User: My target is a DRTGG domain-containing protein, and my starting design is an 88-residue minibinder. How does it sit on the target?

Target: MKVDEVAKLIDGIILSGKNLLDKIDVKTAFAADLMSDVLAYVESDNNDVILITGITNPQIVRTAEMLDIPVIIVARGKTVPKETINLADEKGIIIISTKNIVFTTSGILYTNGIKPAKIKPRGESTSSC

Starting binder: SRFLTKKMKRAFRKAFEKFLRKVENNPSEEEINEAFDDFLDDMADFFEEVEHELPGSEDMDEIMDFAFDFMRRVKRIRRRLLRRARSQ

Modelled complex:
């Protein structure tokens, strides 16, 4: 699915990376409000993941860059600081703002063919003591 | 706080040094990716602690900036090592 189609489905506003909308295909999504969860679970090297989040500070862009995540959707119509938008433009990461909450955003994308992101198992399960 | 900030910075440096040791002796592609995943698990654990102790603070931003310097270096090293391993 092209990113401009994603933006239309969620009534989104493109905040960064407008020149990339027709160059990036996305297939999967991961929703998280903690950067630790993104780092722990999202597999790198896929380049097809949408991160759905309420995080608006610049560090979410750096987290996305680390994991090769090309698209961030900021839910609930939260204001995205200019610093975050500028960093995303510098890194070639698309930010889409939507007024939809995370559940609605995820539901719209899921019903239109976006799949759950491939996740890595956390190696730190509790063993029998 | 400045104590937590110093503690976290030391932990990030230690995790980076651990990664370097795991990849120092002509690692296979499997060994490179395992070391990278271990490093990301360490970073996730540290970010979880920072997010719990310092949510939304300037101290959190400072600690994260420092961590991302090491993360970028690890990613760059991984790319170089994978190119070598795949060319063999």
């Amino acid at each position: 699915m092209k990113v401009d189609e994603v933006a239309k489905l969620i009534d989104g506003i493109i905040l960064s990376g407008k020149n990339l909308l027709d160059k990036i295909d996305v297939k999967t999504a991961f929703a998280a409000d903690l950067m630790s969860d993104v780092l722990a679970y999202v597999e790198s090297d896929n380049n097809d993941v949408i991160l759905i989040t309420g995080i608006t500070n610049p560090q979410i862009v750096r987290t996305a860059e680390m994991l090769d995540i090309p698209v961030i959707i900021v839910a609930r119509g939260k204001t995205v600081p200019k610093e975050t938008i500028n960093l995303a433009d510098e890194k070639g990461i698309i930010i889409i703002s939507t007024k939809n909450i995370v559940f609605t955003t995820s539901g719209i994308l899921y019903t239109n063919g976006i799949k759950p992101a491939k996740i890595k198992p956390r190696g730190e399960s509790t063993s029998s003591c | 706080s400045r104590f937590l900030t110093k503690k976290m910075k030391r932990a990030f440096r230690k995790a980076f040094e651990k990664f370097l040791r795991k990849v120092e002796n002509n690692p296979s592609e499997e060994e490179i990716n395992e070391a990278f995943d271990d490093f990301l698990d360490d970073m996730a654990d540290f970010f979880e602690e920072v997010e719990h102790e310092l949510p939304g603070s300037e101290d959190m931003d400072e600690i994260m900036d420092f961590a991302f310097d090491f993360m970028r270096r690890v990613k760059r090293i991984r790319r170089r090592l994978l190119r070598r391993a795949r060319s063999q």

Model: It binds through its second and third helices in the model. Binder A44 and F47 rest around target L39, while binder F36, L40 and M71 gather at target M66. Binder M64 lies against target M35 and Q59, and binder F68 covers target Q59, R62 and T63.

Polar contacts accompany this packing. Binder E51 hydrogen-bonds to the backbone of target M35 and S36, and binder K75 to that of target E65 and M66. Binder D45, D65, K75 and R78 form salt bridges with target R122, R62, D68 and D45, respectively.

Every structure here, and every gain, loss or tie, is estimated by computation rather than measured. Each round makes swaps in the best binder so far, called the parent.

User: What do F68→T and K75→H do in the first round?

Model: They bring a large predicted loss. Threonine only grazes the target helix that the phenyl ring covered. Histidine hydrogen-bonds to target D68 and the M66 backbone, but lacks the lysine's salt bridge. Either shorter side chain could be responsible.

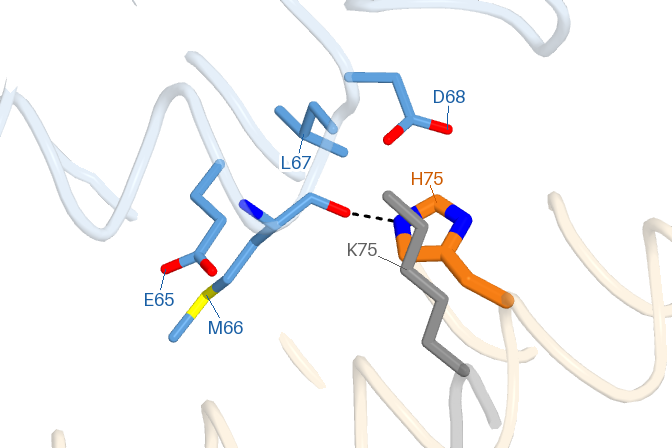
K75→H beside target E65, M66, L67 and D68, with the old side chain gray, the new one orange and target residues blue. Dashes in these pictures mark polar contacts in a single prediction; the description keeps to bonds found in a majority of the models.

User: What about E51→R with M71→Q?

Model: That ranks far lower. The binder has no reliable placement, so its new contacts are unknown. Arginine probably cannot replace a glutamate that accepts hydrogen bonds from the target backbone, and glutamine brings a polar group where methionine touched target L39 and M66.

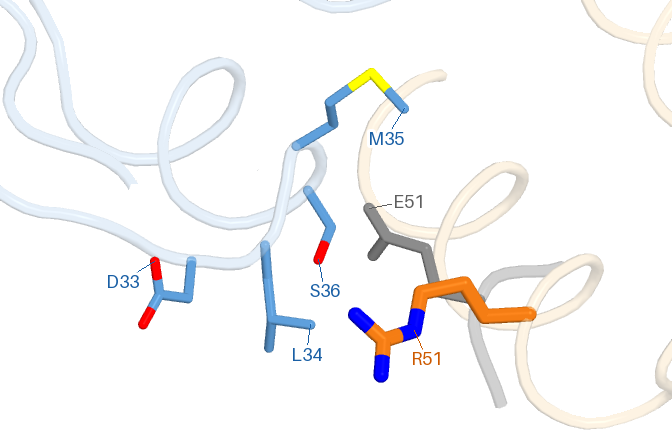
E51→R with target D33, L34, M35 and S36.

User: And F47→L with F68→D?

Model: The pair ranks lower. Leucine keeps the contacts with target S36 and L39. Aspartate trades the ring's broad packing for a salt bridge to target R62, which suggests that a charge pair is a poor substitute for covering this surface.

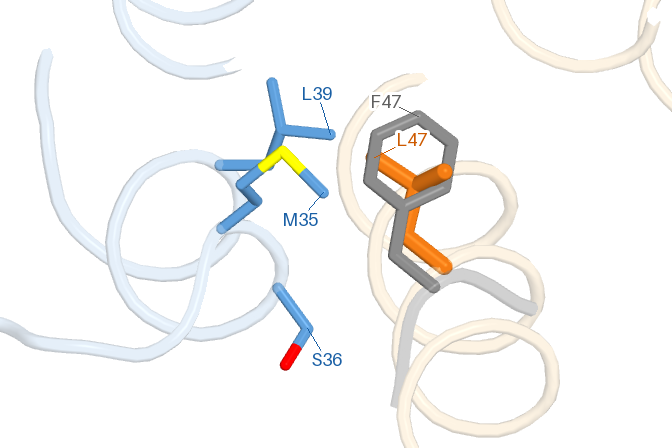
F47→L with target M35, S36 and L39.

User: How do D45→A and R78→K fare?

Model: They rank about level with the parent, which stays. The salt bridges to target R122 and D45 disappear, while binder D37 picks up hydrogen bonds to target S44. Those bridges may be dispensable, or the new bonds may compensate.

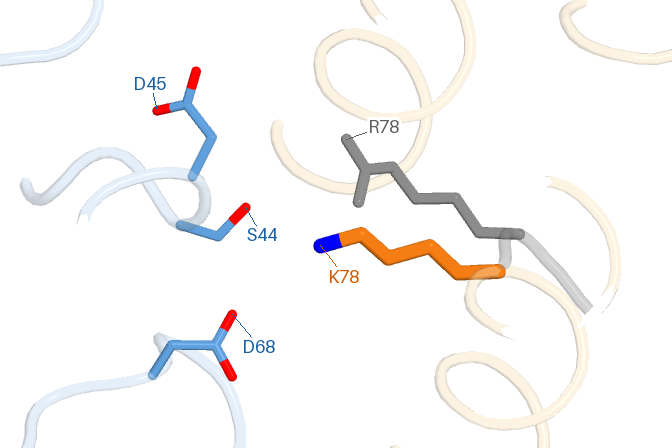
R78→K with target S44, D45 and D68.

User: What comes of F68→I and K75→R?

Model: A predicted loss. Isoleucine touches target R62, E65 and M66, leaving the ring's contacts with Q59 and T63 behind. Arginine keeps the bridge to target D68, but its backbone bonds go to target S44 and L67. Preserving greasiness and charge seems insufficient when the shapes change.

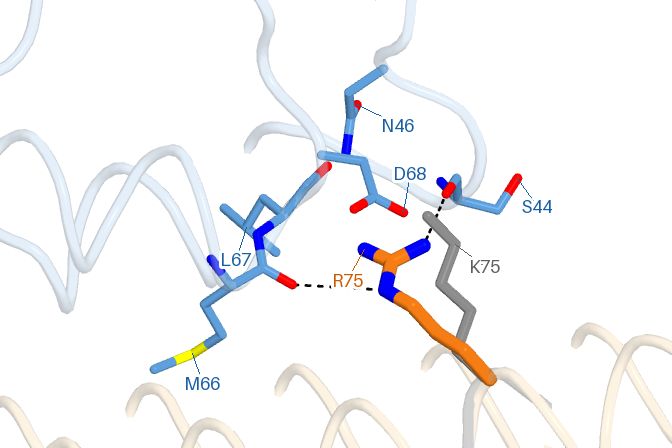
K75→R with target S44, M66, L67 and D68, the old binder overlaid on the new pose.

User: Suppose E51→R comes with K75→L?

Model: The predicted loss is large. No dependable pose emerges to explain it, but both swaps remove groups that hydrogen-bonded to the target backbone, so the binder may be losing its anchors.

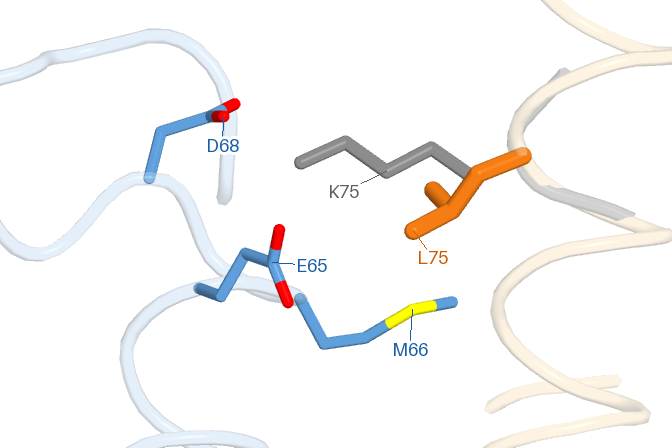
K75→L with target E65, M66 and D68, the variant overlaid on the parent's pose.

User: What happens with N33→R and M64→F?

Model: This design ranks higher and becomes the parent. Where asparagine had no lasting contact, arginine forms a salt bridge with target D45, taking over from binder R78. Phenylalanine stays against target M35, a good partner for an aromatic ring, and binder D37 gains hydrogen bonds to target S44 and K120. The credit cannot be divided between the swaps.

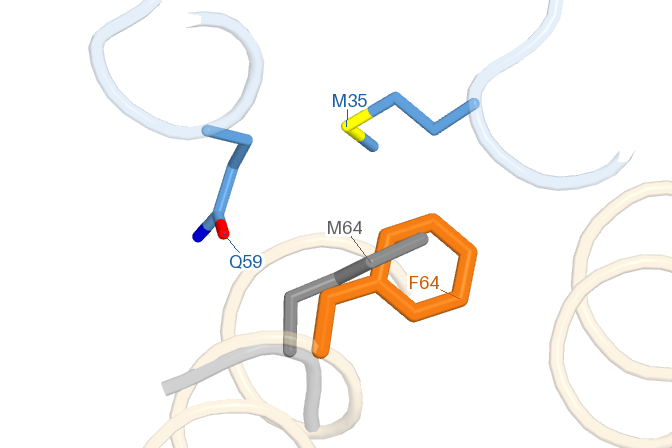
M64→F with target M35 and Q59.

User: Where do D37→Y and R78→K land?

Model: They rank lower than the new parent. Tyrosine lies against target E43 and K120 and bonds to target D45, but gives up the hydrogen bonds to target S44. Lysine drops the arginine's current bridge to target D68, and binder R33 loses its bridge too. Since R78→K was part of an earlier tie, tyrosine is the likelier cause, though the parent differed then.

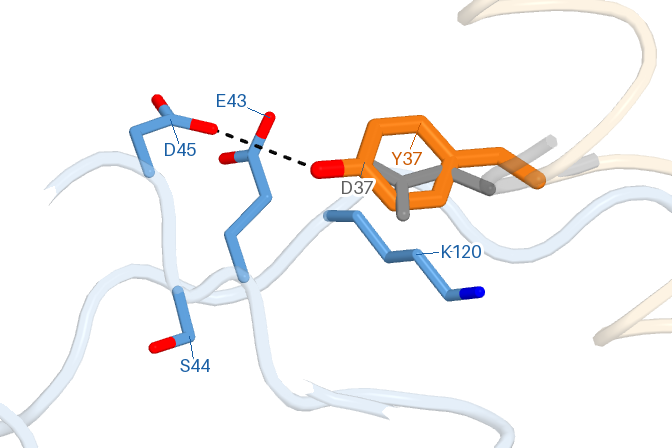
D37→Y with target E43, S44, D45 and K120.

User: How about D41→V and D65→L?

Model: That is a predicted gain, and both carry forward. The aspartates formed salt bridges with target R122 and R62. Now valine touches target A40, and leucine lies along target Q59 and R62. Long polar side chains have carbon stems to pack against, and here such packing may be worth more than charge pairing.

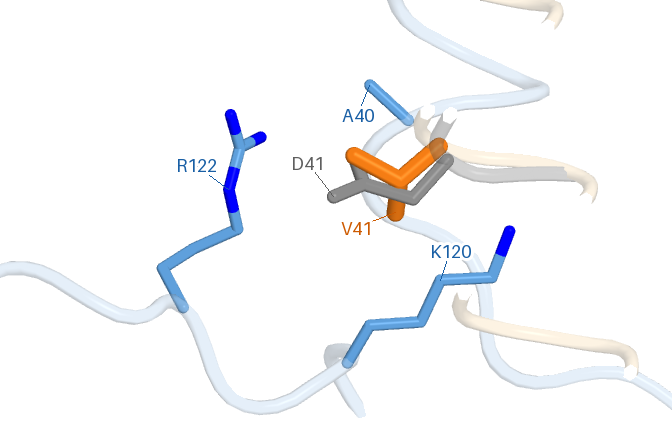
D41→V with target A40, K120 and R122.

User: And a round with F36→I and R72→M?

Model: It ranks lower. Binder position 36 makes only glancing contact either way. Methionine removes a positive charge near target R62 and K91 and rests on target E65, which looks helpful. These direct contacts do not explain the loss, although some packing elsewhere goes, including binder F68 against target M66.

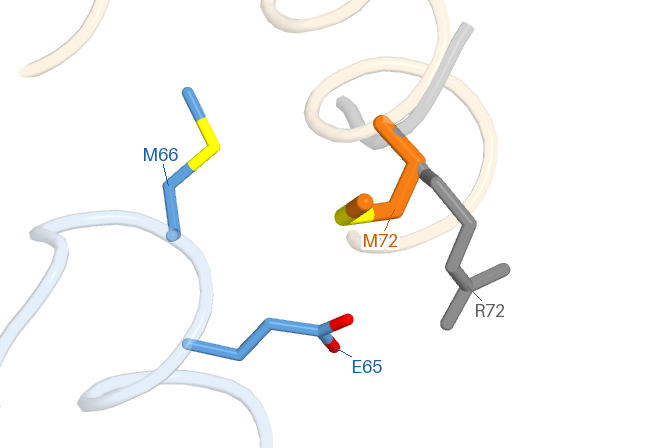
R72→M with target E65 and M66.

User: What do A44→Y and F64→E give?

Model: A large predicted loss. Tyrosine reaches target M35, S36 and L39, but binder F47 loses its hold on the latter two, as if crowded out by a ring where only a methyl group sat. Glutamate abandons the nonpolar contact with target M35 and merely brushes target Q59.

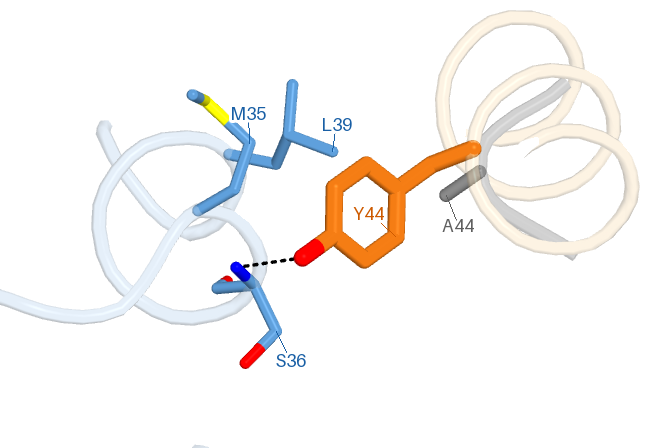
A44→Y with target M35, S36 and L39, the old binder overlaid on the new pose.

User: What about D37→S with L40→Y?

Model: The variant ranks lower. Serine loses the aspartate's contacts with target S44 and K120. Tyrosine still touches target L67 and adds a bond to the target M66 backbone, apparently too little to offset releasing the loop, though its bulk could also carry a cost.

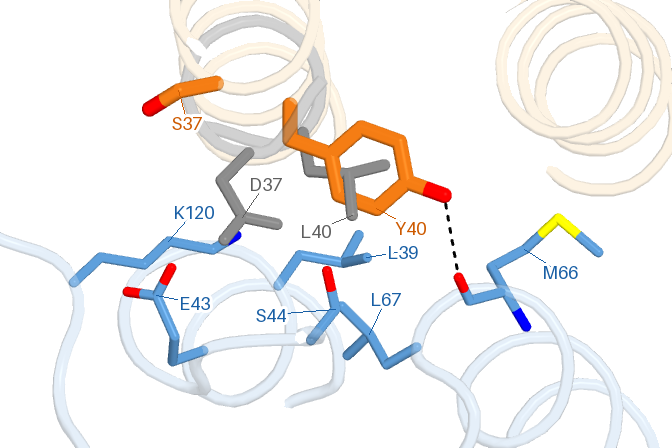
L40→Y and D37→S with target E43, S44, M66, L67 and K120.

User: Do V41→R and L82→N change the ranking?

Model: It is essentially unchanged, so the parent stays. Arginine leans on target K120 in place of valine's contact with target A40, and binder R33 switches its bridge from target D45 to E43. Binder position 82 has no lasting contact before or after. Both swapped sites appear tolerant.

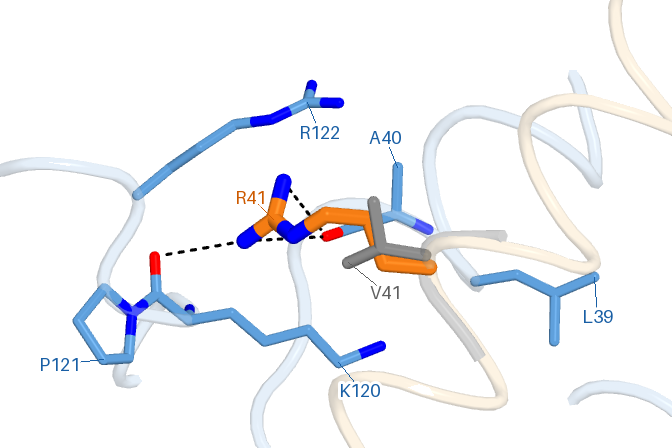
V41→R with target A40, K120 and R122.

User: How does L65→R with F68→Y compare?

Model: It comes out as a predicted loss. Tyrosine preserves the ring's packing and adds a hydrogen bond to target T63. Arginine, however, replaces leucine's packing with a positive charge beside target R62. Repulsion is the simplest reading, but a penalty for burying the hydroxyl is also possible.

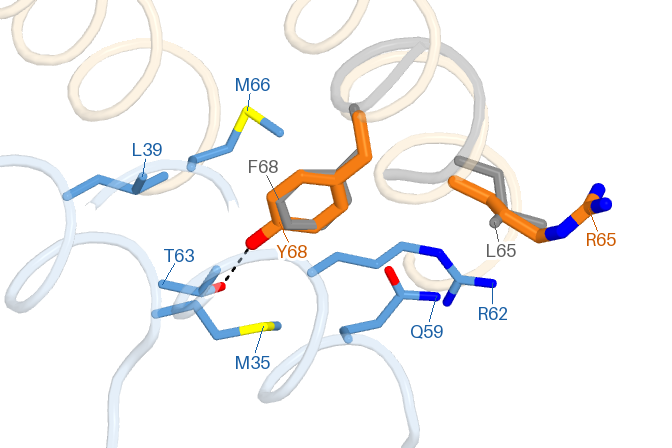
F68→Y and L65→R with target Q59, R62, T63 and M66.

User: And D37→A with E51→S?

Model: Together they rank lower. Alanine still touches target K120 but loses the bonds to target S44, and serine drops those to target S36. Binder E48 steps in at target S36, seemingly without making up for the two acids.

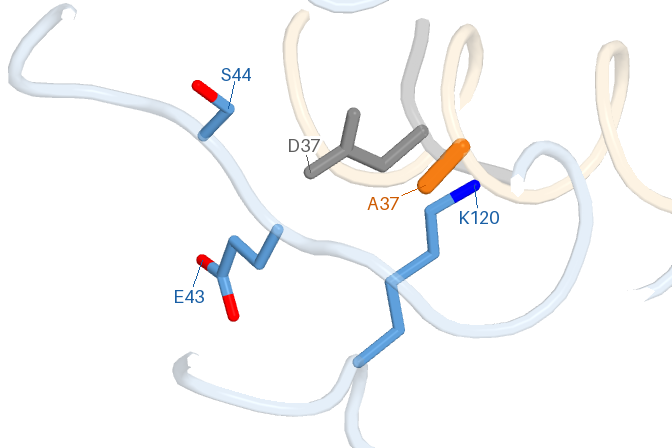
D37→A with target E43, S44 and K120.

User: What follows from D37→E and E48→A?

Model: A predicted gain, making this the parent. Glutamate keeps the hydrogen bonds to target S44, lies against target E43 and forms a salt bridge with target K120. Binder position 48 only skims target S36 in either form. The longer acid's reach plausibly explains the gain, though neither swap is tested alone.

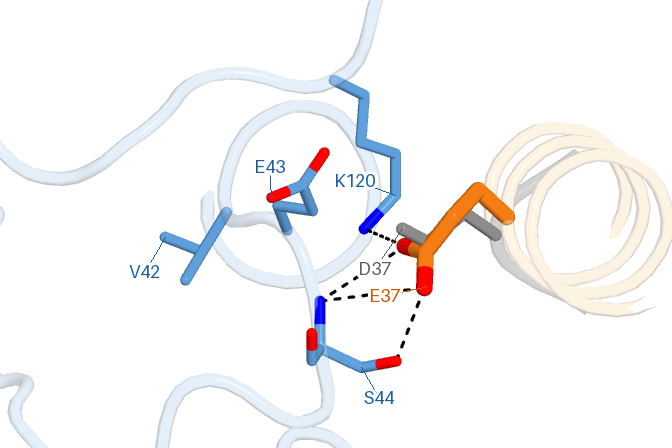
D37→E with target V42, E43, S44 and K120.

User: What about A44→L and E51→M?

Model: They rank far lower, and the pose is too uncertain to read. Leucine may be too big for alanine's place against target S36, L39 and A40, while methionine cannot reproduce glutamate's hydrogen bonds to the target backbone.

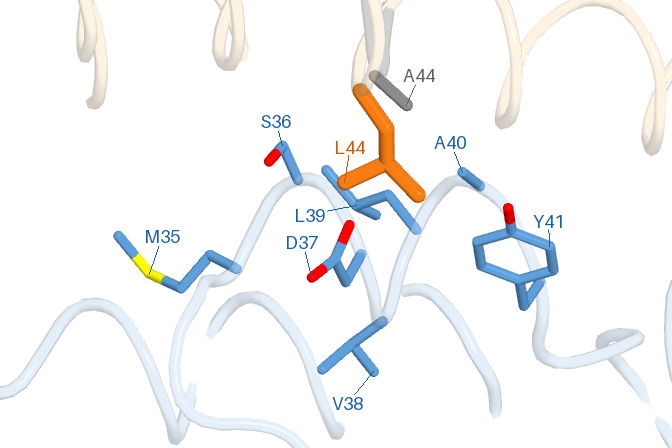
A44→L with target M35, S36, L39 and A40, the variant overlaid on the parent's pose.

User: Which design is best overall?

Model: The one carrying N33→R, D37→E, D41→V, E48→A, M64→F and D65→L. It ranks far higher than the start, and its interface is predicted with confidence.

Final binder: SRFLTKKMKRAFRKAFEKFLRKVENNPSEEEIREAFEDFLVDMADFFAEVEHELPGSEDMDEIFLFAFDFMRRVKRIRRRLLRRARSQ

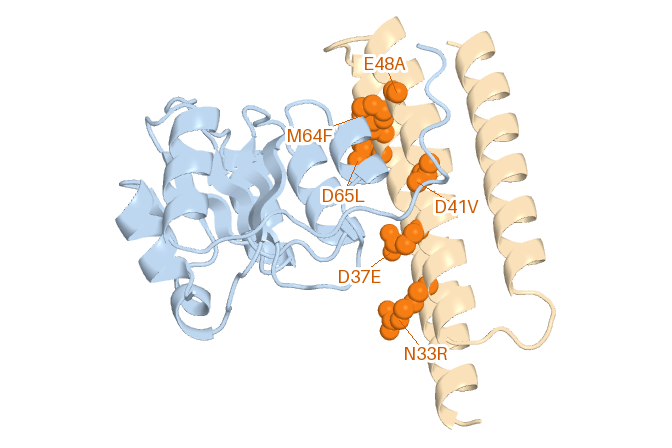
The whole final complex, with the target pale blue, the binder pale orange and side chains that differ from the start as orange spheres.

User: So what does this target want from a binder?

Model: The swaps come in pairs, so preferences at single positions are inferences. The predictions favor a nonpolar core: a small A44 and a hydrophobic F47 against target S36 and L39, with binder L40 and M71 at target M66. They also favor phenylalanine at binder 64 against target M35, leucine at binder 65 along target R62, and phenylalanine at binder 68 across target Q59, R62 and T63.

Around that core, they favor polar groups with enough reach. Binder E51 holds the backbone of target M35 and S36, binder E37 links target S44 and K120, and binder K75 joins target D68 and the nearby backbone. Binder R33 adds a salt bridge to target D45, while binder positions 41, 45 and 82 look more forgiving.

The predictions argue against bulk at binder 44, losing the acid at 37 or 51, replacing the lysine at 75 or the ring at 68, an acid at 64, and a positive charge at 65. An added hydrogen bond or salt bridge is no assurance of a predicted gain when existing packing or anchors are lost along with it.